# Redesigning a helical minibinder against a DUF6291 domain protein

The surface covered by this binder is built almost entirely from helices. One part offers methionines and a phenylalanine, with glutamine, glutamate and arginine among them. Another presents leucine, valine and isoleucine beside an aspartate and several arginines. A binder therefore has to supply greasy side chains and well-placed charges together. The target is a DUF6291 domain-containing protein from Oscillospiraceae, and the sequence used may be only one domain of it.

No laboratory affinity measurement backs anything below: the structures and the binding outcomes alike were computed.

Target sequence: MNNPKRGFVIYFDNYPMLLEMPPEQRGLLFTALIQYADGRWRGDVTDPEEILVRWPSMGPQAQMGFRFMASAVDRDTQRWLLRRQAGERRRQQAREEGQSSKIHGSTVPCARAEPPDNHYSTDLEQTRRLVERIRSGGEETHGAI

The binder is a 93-residue helical minibinder, and it began as follows.

Starting binder sequence: GDKAAFKSILRLFIRNFADDETAWKYLYDFLKKEGDPEAIRIFAEVVKENGLLDNPNVWRVFRKLLEDSKDDELTEVVVELLEELLEKYEESQ

Predicted structure:
Amino acid sequence: MNNPKRGFVIYFDNYPMLLEMPPEQRGLLFTALIQYADGRWRGDVTDPEEILVRWPSMGPQAQMGFRFMASAVDRDTQRWLLRRQAGERRRQQAREEGQSSKIHGSTVPCARAEPPDNHYSTDLEQTRRLVERIRSGGEETHGAI
Amino acid sequence: GDKAAFKSILRLFIRNFADDETAWKYLYDFLKKEGDPEAIRIFAEVVKENGLLDNPNVWRVFRKLLEDSKDDELTEVVVELLEELLEKYEESQ
């Protein structure tokens, strides 16, 4: 691969969580994160559990910290892959066209202002309905005695 | 046990990752795999303490735990917790 990913980011917001861990567990967590982050961009791993099975000495606290930090790795890796893919597309297009370049917006895709999250209202309502269904009889019909 | 450690991690999760959809998926996967009513009670407690009832991921996690549950005792724990959370949400409207 011509443009390998060189590392991953640990964010300052992780610091309070890491302080609650014994130093040994922080070391295990850090090493497991390196394995996950390197595997993730290569496509060799897609699920944090694939890494965690290699680390039986990690305690429950470190395992959960790993899972939470792995989500940031996933997000950052996807952003990196998209940037690399876009760059490859531009270089290939320039080679194929060979003509005057047009000025394109090169801004990072804007974080779109999302409307109020209609998704959360749907999840709450579905959850309420499920609770009501369970309390009224377990299944849709009156049935089990 | 590790109950105090899990509660501490959840508080840090909320502080750092509550807007991260992938982190919520991993939390759900953990709670499902463990199947431990105590872990779910701790999660509900942390949600209440931190005012997260406006976050749709909270409701999604609980709903999926109910949908996937095959244990009547686990189901009852989750339903009781959800009744408390729904009541608290309605009071906050």

In the starting model, binder helix 1 laid Ile9, Leu12, Phe13 and Phe17 against the first part of the surface, where the target shows Met17, Gln61 and Phe68. Helix 2 added Tyr26 near the target's Arg67 and Phe30 on its Met64. Helix 4 brought Trp59, Arg60 and Arg63 to the target's Asp123 and Thr127, with Leu66 on Leu130 and Ile134. Helix 5 lined up Val79, Leu82 and Leu86 with glutamates 76, 83 and 90, which paired with the target's Arg135 and Arg128.

Each step below was made on the best design so far, which at the outset was this starting binder.

## Step 1: valine 79 to threonine

Val79 sat on binder helix 5 and packed against the target's Ile134 and Arg135. The mutation made it threonine. What this produced, where the target was concerned, was predicted to be essentially unaltered binding, so valine stayed. Thr79 kept its packing on Arg135 but lost Ile134. Threonine is close to valine in size, which may be why the swap was tolerated.

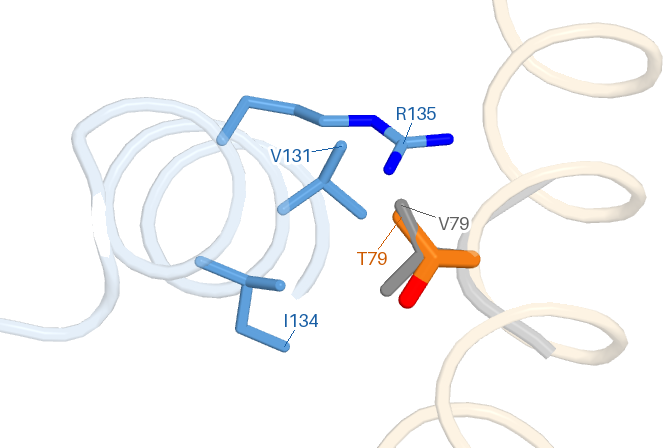
Valine 79 (gray) to threonine (orange), with the target's Val131, Ile134 and Arg135 in blue. Throughout, dashed lines are the polar contacts of just the one model drawn; the description keeps to bonds found in a majority of the models.

## Step 2: leucine 12 to asparagine

Leu12, on helix 1, packed on the target's Pro16 and Met17. Carrying asparagine there instead, the binder was predicted to bind about as well as the best design so far, and the mutation was not kept. Asn12 only grazed the target's Asp13 and Asn14, while the binder's Phe17 gained packing on Arg75. The contacts do not really explain why losing a greasy side chain cost so little.

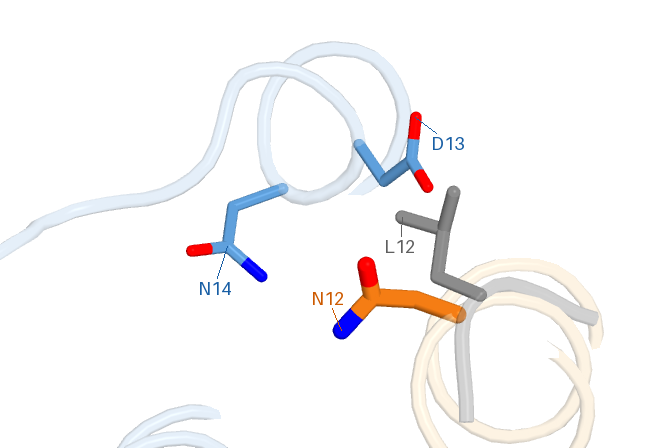
Leucine 12 to asparagine, with the old binder laid onto the new pose and the target's Asp13 and Asn14 drawn.

## Step 3: valine 79 to phenylalanine

Position 79 came up again, this time with valine, still packed on the target's Ile134 and Arg135, replaced by phenylalanine. Valine 79 to phenylalanine in the binder was predicted to weaken binding to the target relative to the best design so far, and it was dropped. The model gave no trustworthy placement for Phe79, so there were no new contacts to read. Phenylalanine is much bulkier than valine or threonine, and the space there may not have accommodated it.

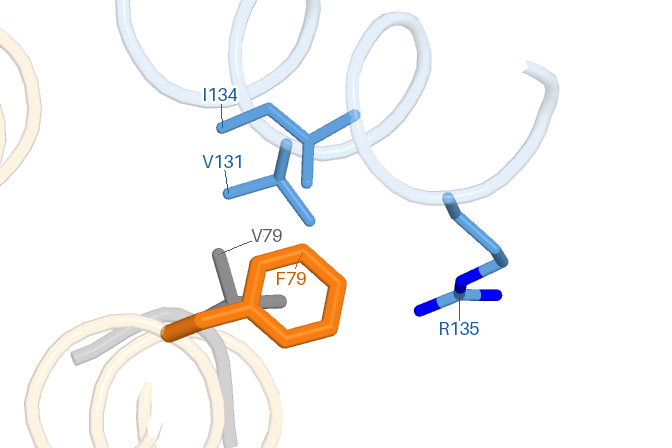
Valine 79 to phenylalanine, beside the target's Val131, Ile134 and Arg135.

## Step 4: phenylalanine 30 to tyrosine

Phe30, on helix 2, packed on the target's Met64. The mutation to tyrosine kept the ring and added a hydroxyl. With Tyr30, the binder was predicted to hold the target more firmly than the best design so far, and the mutation was carried forward. The new side chain still packed on Met64 and now also on the target's Arg67. A ring with a polar end probably suits a spot where a methionine lies near an arginine.

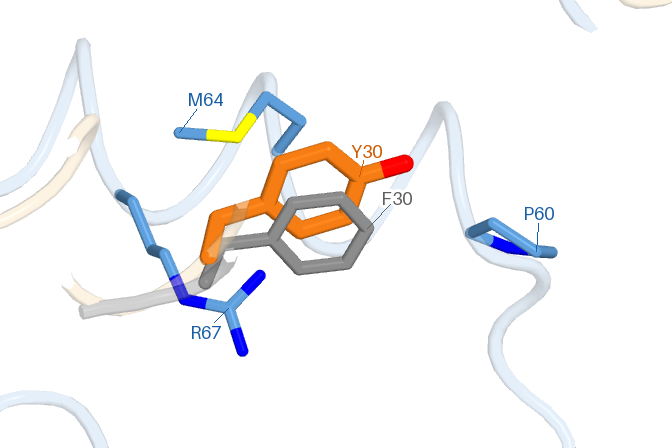
Phenylalanine 30 to tyrosine, with the target's Pro60, Met64 and Arg67.

## Step 5: alanine 4 to lysine

Ala4, near the start of helix 1, just brushed the target's Glu20. The mutation put a lysine there. What it produced, where the target was concerned, was predicted to be much the same binding as the best design so far, and alanine was retained. Lys4 did pack on Glu20 and form a salt bridge with it, as opposite charges would allow. Nearby, the binder's Arg15 gained packing and a salt bridge with Asp13, and Ser8 gained packing on Met17. Against that, Ser8 lost its hydrogen bond to Glu20, Asn16 its packing on Asp13, and Asp20 its hydrogen bond to Ser71. The gains and losses may simply have offset one another.

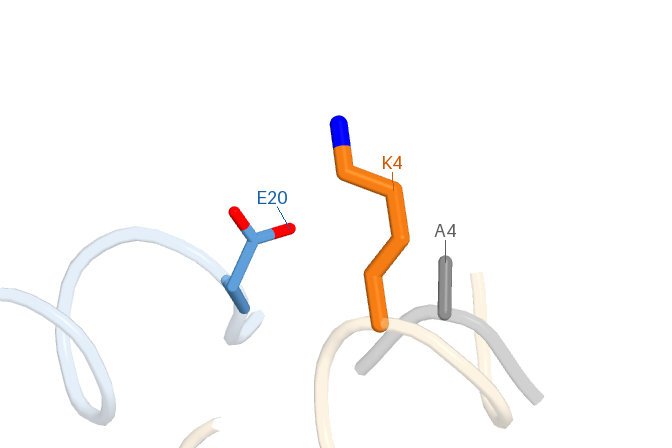
Alanine 4 to lysine, next to the target's Glu20.

## Step 6: valine 79 to alanine

This mutation cut Val79, with its packing on the target's Ile134 and Arg135, down to alanine. Carrying Ala79, the binder was predicted to bind worse than the best design so far, and valine stayed. No reliable position emerged for the new residue. Alanine is smaller than valine and threonine, so it probably filled the site too poorly, just as phenylalanine may have overfilled it.

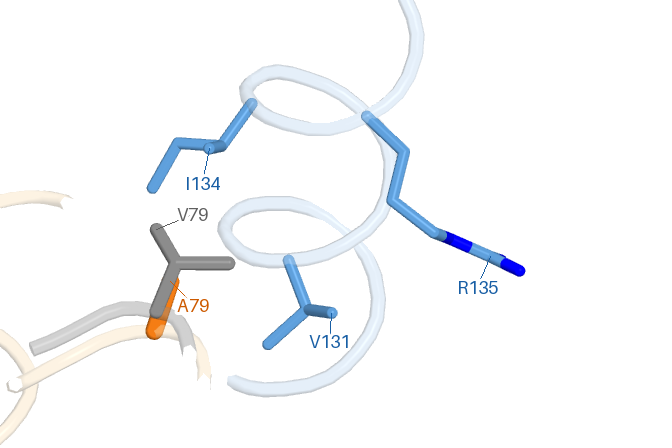
Valine 79 to alanine, with the target's Val131, Ile134 and Arg135.

## Step 7: tyrosine 30 to glutamate

Tyr30, carried since step 4, packed on the target's Met64 and Arg67. Here it became glutamate. Tyrosine 30 to glutamate in the binder was predicted to weaken binding to the target compared with the best design so far, and tyrosine was kept. The modelled complex was too uncertain to show what Glu30 touched. The likely cost was the aromatic ring beside Met64, which an acid cannot replace even with an arginine close by.

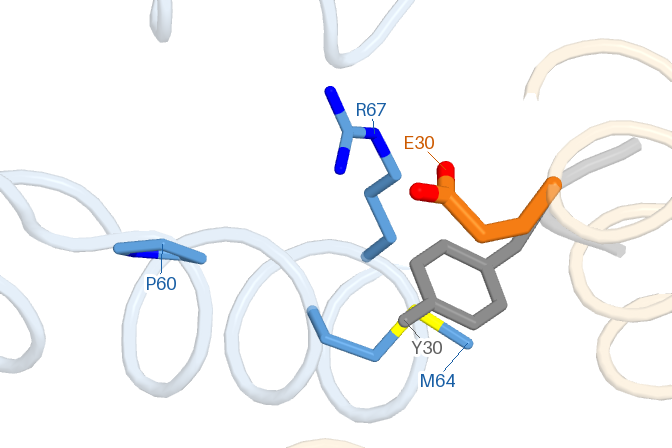
Tyrosine 30 to glutamate, with the target's Pro60, Met64 and Arg67.

## Step 8: serine 8 to alanine

Ser8, on helix 1, made a hydrogen bond to the target's Glu20. The mutation to alanine removed the hydroxyl responsible. With Ala8, the binder was predicted to hold the target more firmly than the best design so far, and alanine was carried forward. Ala8 packed on the target's Met17. Elsewhere, the binder's Ala23 gained packing on Phe68 and Tyr30 a hydrogen bond to Gln61, while Asn16 lost Asp13, Asp20 lost its hydrogen bond to Ser71, and Tyr26 lost Pro48. A small nonpolar side chain probably suits Met17 better than a polar one.

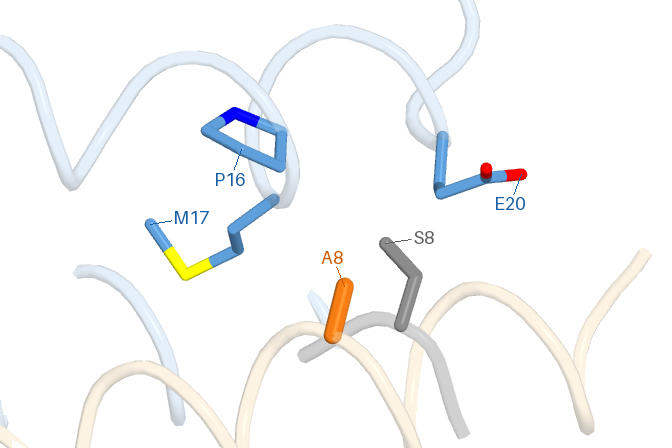
Serine 8 to alanine, with the target's Pro16, Met17 and Glu20.

## Step 9: alanine 5 to leucine

Ala5, also on helix 1, packed only on the target's Gln61. The mutation enlarged it to leucine. What this produced, where the target was concerned, was predicted to be far tighter binding than in the best design so far, and Leu5 was carried forward. It packed on Met17, Glu20, Met21 and Gln61, and the binder's Tyr26 gained packing on Phe68. The larger greasy side chain probably covered methionine surface that alanine was too short to reach.

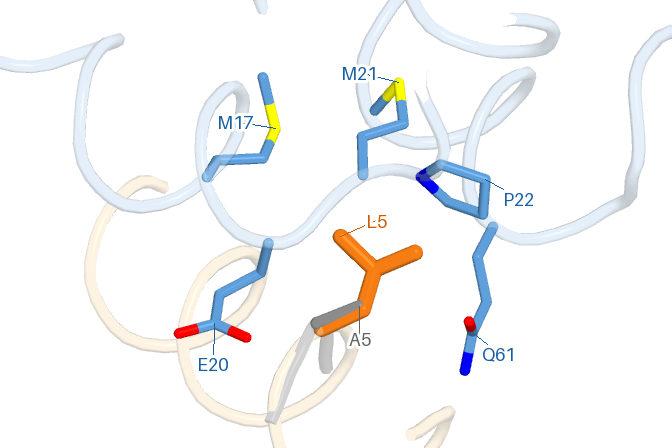
Alanine 5 to leucine, with the target's Met17, Glu20, Met21, Pro22 and Gln61.

## Step 10: isoleucine 9 to leucine, phenylalanine 17 to histidine, leucine 27 to valine, valine 79 to threonine

Four mutations were made together. On helix 1, Ile9 packed on the target's Met17, Gln61, Met64 and Phe68, and Phe17 on Phe68 and Ser71. On helix 2, Leu27 lay at the margin of Met64. On helix 5, Val79 packed on Ile134 and Arg135.

Carrying all four, the binder was predicted to bind better than the best design so far, and the whole set was carried forward. Leu9 kept every contact of Ile9. His17 kept Phe68 but lost Ser71, Val27 remained marginal, and Thr79 kept only Arg135. The binder's Leu12 gained packing on Phe68, and Glu83 on Val131 and Arg135. Threonine 79 had looked neutral alone in an earlier background, but nothing separates the other three, so the gain belongs to the set.

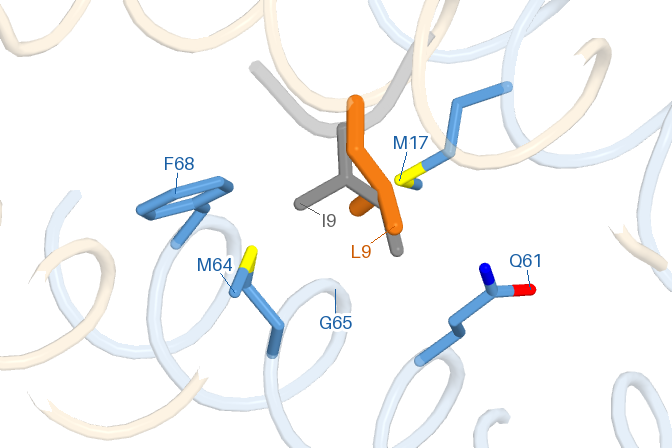
Isoleucine 9 to leucine, with the target's Met17, Gln61, Met64, Gly65 and Phe68.

## Step 11: alanine 4 to methionine, leucine 9 to tyrosine, proline 56 to glutamine, glutamate 83 to aspartate

Ala4 now packed on the target's Glu20, and Leu9 on Met17, Gln61, Met64 and Phe68. Pro56, on helix 4, lay at the fringe of Asp123. Glu83, on helix 5, packed on Val131 and Arg135 and formed a salt bridge with Arg135.

This foursome in the binder was predicted to weaken binding to the target greatly relative to the best design so far, and none of it was kept. The model could not settle on a dependable pose, so no new contacts can be described. Tyrosine is larger and more polar than leucine, which may have hurt at position 9, but the four cannot be told apart.

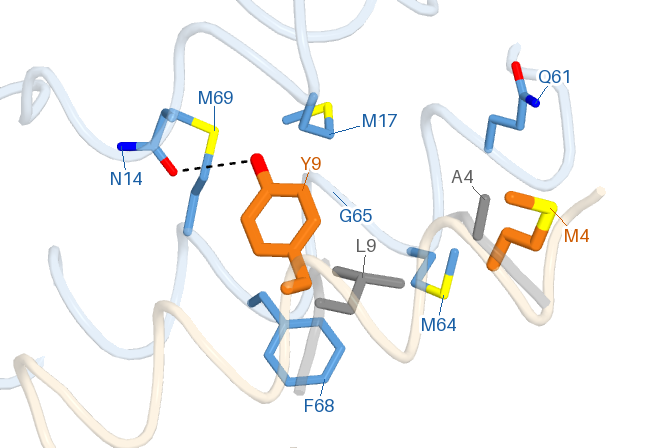
Leucine 9 to tyrosine and alanine 4 to methionine, with the target's Asn14, Met17, Gln61, Met64, Gly65, Phe68 and Met69.

## Step 12: glycine 1 to serine

Gly1, in the loop before helix 1, lay at the edge of the target's Gln61. The mutation made it serine. With Ser1, the binder was predicted to hold the target about as firmly as the best design so far, and glycine stayed. Ser1 came only marginally near Glu20. With so little contact before or after, a small change here probably had little to act on.

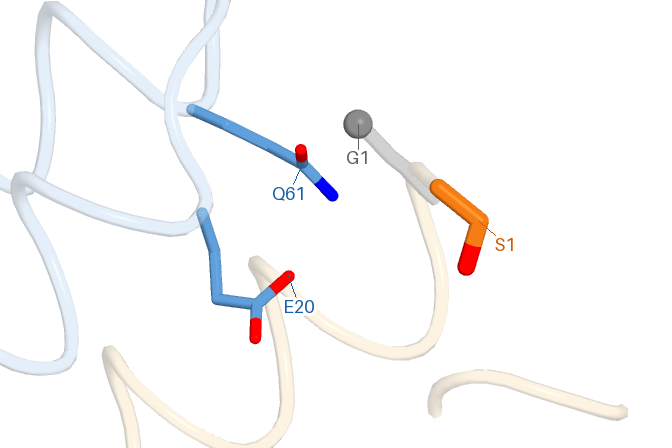
Glycine 1 to serine, with the target's Glu20 and Gln61.

## Step 13: phenylalanine 6 to histidine, tyrosine 30 to phenylalanine, aspartate 54 to glutamate, tyrosine 89 to proline

Phe6, on helix 1, had slight contact with the target's Gln61. Tyr30 packed on Pro60, Gln61 and Met64 and hydrogen-bonded to Gln61. Asp54, in a loop, had no lasting contact, and Tyr89, on helix 5, packed on Leu124.

What the four produced, where the target was concerned, was predicted to be far weaker binding than in the best design so far, and all were dropped. His6 gained packing and a hydrogen bond to Gln61, and Glu54 came marginally near Tyr120. Phe30 kept its packing but lost the hydrogen bond, while Pro89 touched nothing steadily. Leu86 gained Leu124, but Asp2 lost its backbone hydrogen bond to Gln61, Leu5 lost Met17, and Arg63 lost Thr127. Proline generally fits poorly within a helix, so position 89 is a suspect, though not an isolated one.

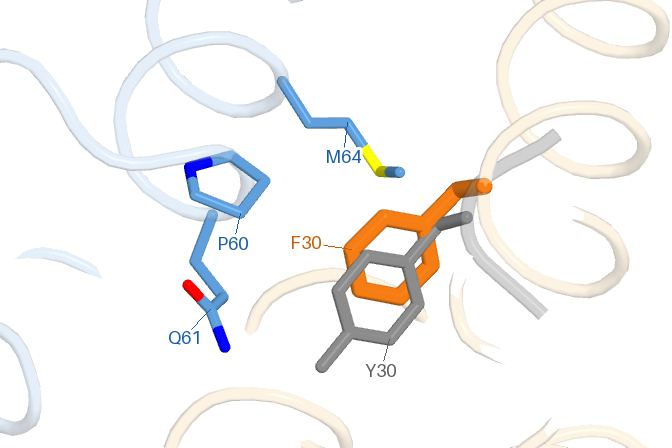
Tyrosine 30 to phenylalanine, with the target's Pro60, Gln61 and Met64.

## Step 14: alanine 4 to valine, aspartate 20 to valine, tyrosine 30 to isoleucine, proline 56 to lysine

Ala4 packed on the target's Glu20, and Asp20, in the loop after helix 1, hydrogen-bonded to Ser71. Tyr30 made the same contacts as before step 13, and Pro56 lay at the fringe of Asp123.

Carrying these four, the binder was predicted to bind far worse than the best design so far, and they were discarded. Val4 still packed on Glu20, and Lys56 gained packing on Asp123. Val20 merely skirted Arg75, and Ile30 kept Gln61 and Met64 but lost Pro60. His17 gained a hydrogen bond to the backbone of Phe68 and Leu86 gained Leu124, while Leu9 lost Phe68. Valine and isoleucine have no polar group in their side chains, so the hydrogen bonds to Ser71 and Gln61 were gone. That may have contributed, but the set cannot be untangled.

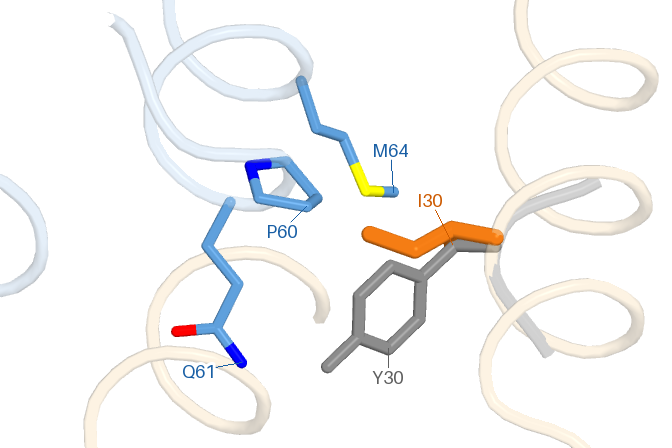
Tyrosine 30 to isoleucine, with the target's Pro60, Gln61 and Met64.

## Step 15: leucine 86 to isoleucine

Leu86, on helix 5, packed on the target's Arg128. Leucine 86 to isoleucine in the binder was predicted to leave binding to the target about as it was in the best design so far, and leucine was retained. Ile86 packed on Arg128 too. The two side chains are equally greasy and alike in size, which probably accounts for it.

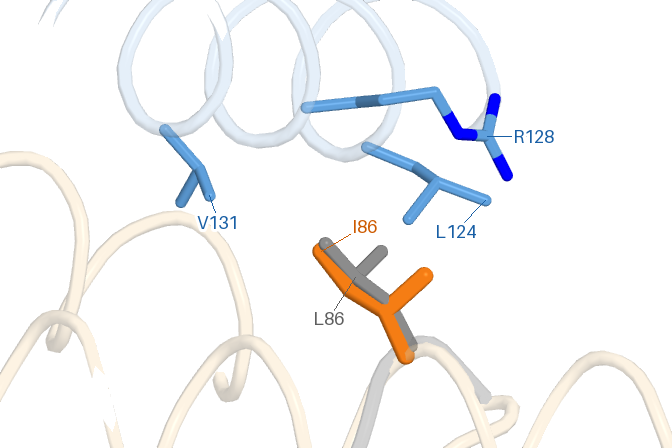
Leucine 86 to isoleucine, with the target's Leu124, Arg128 and Val131.

## Step 16: aspartate 2 to glutamine

Asp2, in the loop before helix 1, used its backbone to hydrogen-bond to the target's Gln61. The mutation changed only the side chain. With Gln2, the binder was predicted to hold the target about as firmly as the best design so far, and aspartate stayed. The backbone hydrogen bond survived, which is probably why the side chain mattered little.

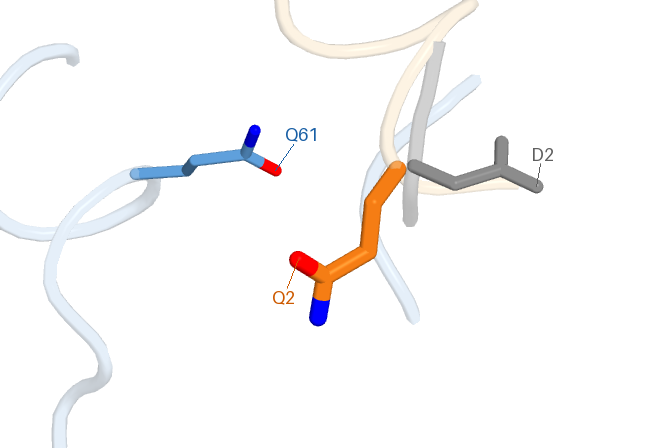
Aspartate 2 to glutamine, with the target's Gln61.

## Step 17: alanine 4 to lysine, leucine 5 to asparagine, tyrosine 26 to arginine, leucine 86 to aspartate

Ala4 packed on the target's Glu20, and Leu5 on Met17, Glu20, Met21 and Gln61. Tyr26, on helix 2, packed on Arg67, and Leu86 on Arg128.

What the four produced, where the target was concerned, was predicted to be far weaker binding than in the best design so far, and none was kept. The complex could not be modelled convincingly enough to read new contacts. Lysine 4 had been neutral alone in an earlier background. Arginine 26 would have set like charge near Arg67, a plausible source of trouble, but its share cannot be separated from that of the others.

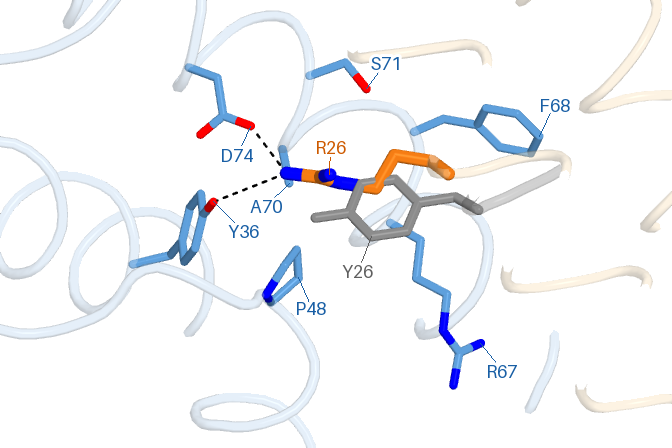
Tyrosine 26 to arginine, with the target's Tyr36, Pro48, Arg67, Phe68, Ala70, Ser71 and Asp74.

## Step 18: arginine 15 to tyrosine

Arg15, on helix 1, packed on the target's Asp13 and formed a salt bridge with it. The mutation to tyrosine gave up that charge. Carrying Tyr15, the binder was predicted to bind about as well as the best design so far, and arginine stayed. Tyr15 found no steady contact with the target. The salt bridge probably contributed little, although the contacts alone do not show why.

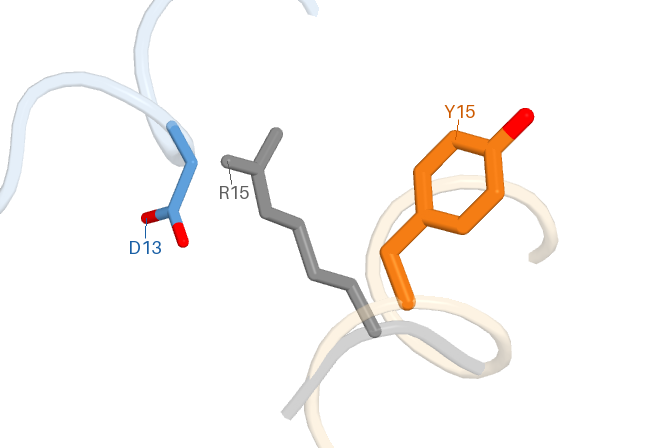
Arginine 15 to tyrosine, with the target's Asp13.

## The finished design

The overall best was the design from step 10. It carried leucine 5, alanine 8, leucine 9, histidine 17, valine 27, tyrosine 30 and threonine 79, and it was predicted to bind far better than the starting binder, with a confidently modelled interface.

Final binder sequence: GDKALFKALLRLFIRNHADDETAWKYVYDYLKKEGDPEAIRIFAEVVKENGLLDNPNVWRVFRKLLEDSKDDELTEVVTELLEELLEKYEESQ

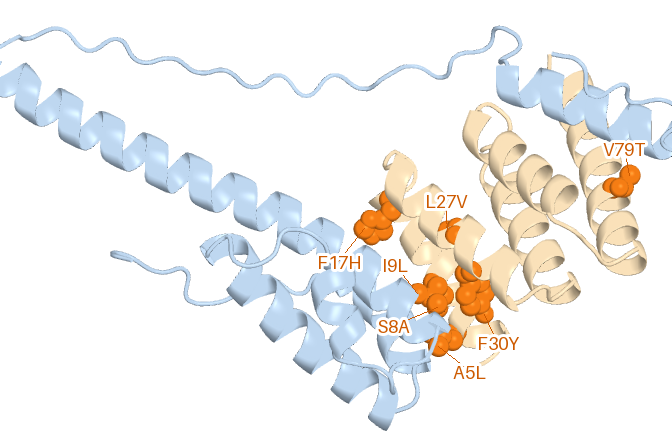
The whole final complex, with the target in pale blue, the binder in pale orange, and the side chains that differ from the start as orange spheres.

## What this target wants from a binder

The predictions favor a greasy helix 1 against the target's Met17, Gln61, Met64 and Phe68. Position 5 wants a leucine-sized nonpolar side chain, the clearest single gain of the run. Position 8 favors small, nonpolar alanine over serine. Position 9 accommodated isoleucine and leucine; tyrosine appeared only in a set that failed badly in prediction. Leucine 12 makes many contacts, yet asparagine was predicted to do as well in the starting background, so its importance is uncertain.

Position 30 wants tyrosine: phenylalanine was weaker on its own, glutamate worse, and isoleucine was tried only within a poor set. Position 79 wants a side chain of valine or threonine size, since both alanine and phenylalanine were predicted to weaken binding. Position 86 took leucine or isoleucine equally well, while aspartate appeared only in a poor combination.

Charge should complement the target. Arg60 and Arg63 face its Asp123, and glutamates 76, 83 and 90 face Arg135 and Arg128. With Trp59, Leu66 and Leu82, these make up much of the modelled contact on helices 4 and 5. Only Glu83 among them was ever changed, and only within a set, so keeping them is a prudent inference rather than a tested lesson. Not every ion pair pays: the ones at positions 4 and 15 made little predicted difference.

What to avoid, on these predictions, is an acid at position 30 and either too little or too much bulk at 79. Proline within helix 5, arginine at 26 and polar replacements for leucine 5 are also suspect, though each was seen only alongside other mutations.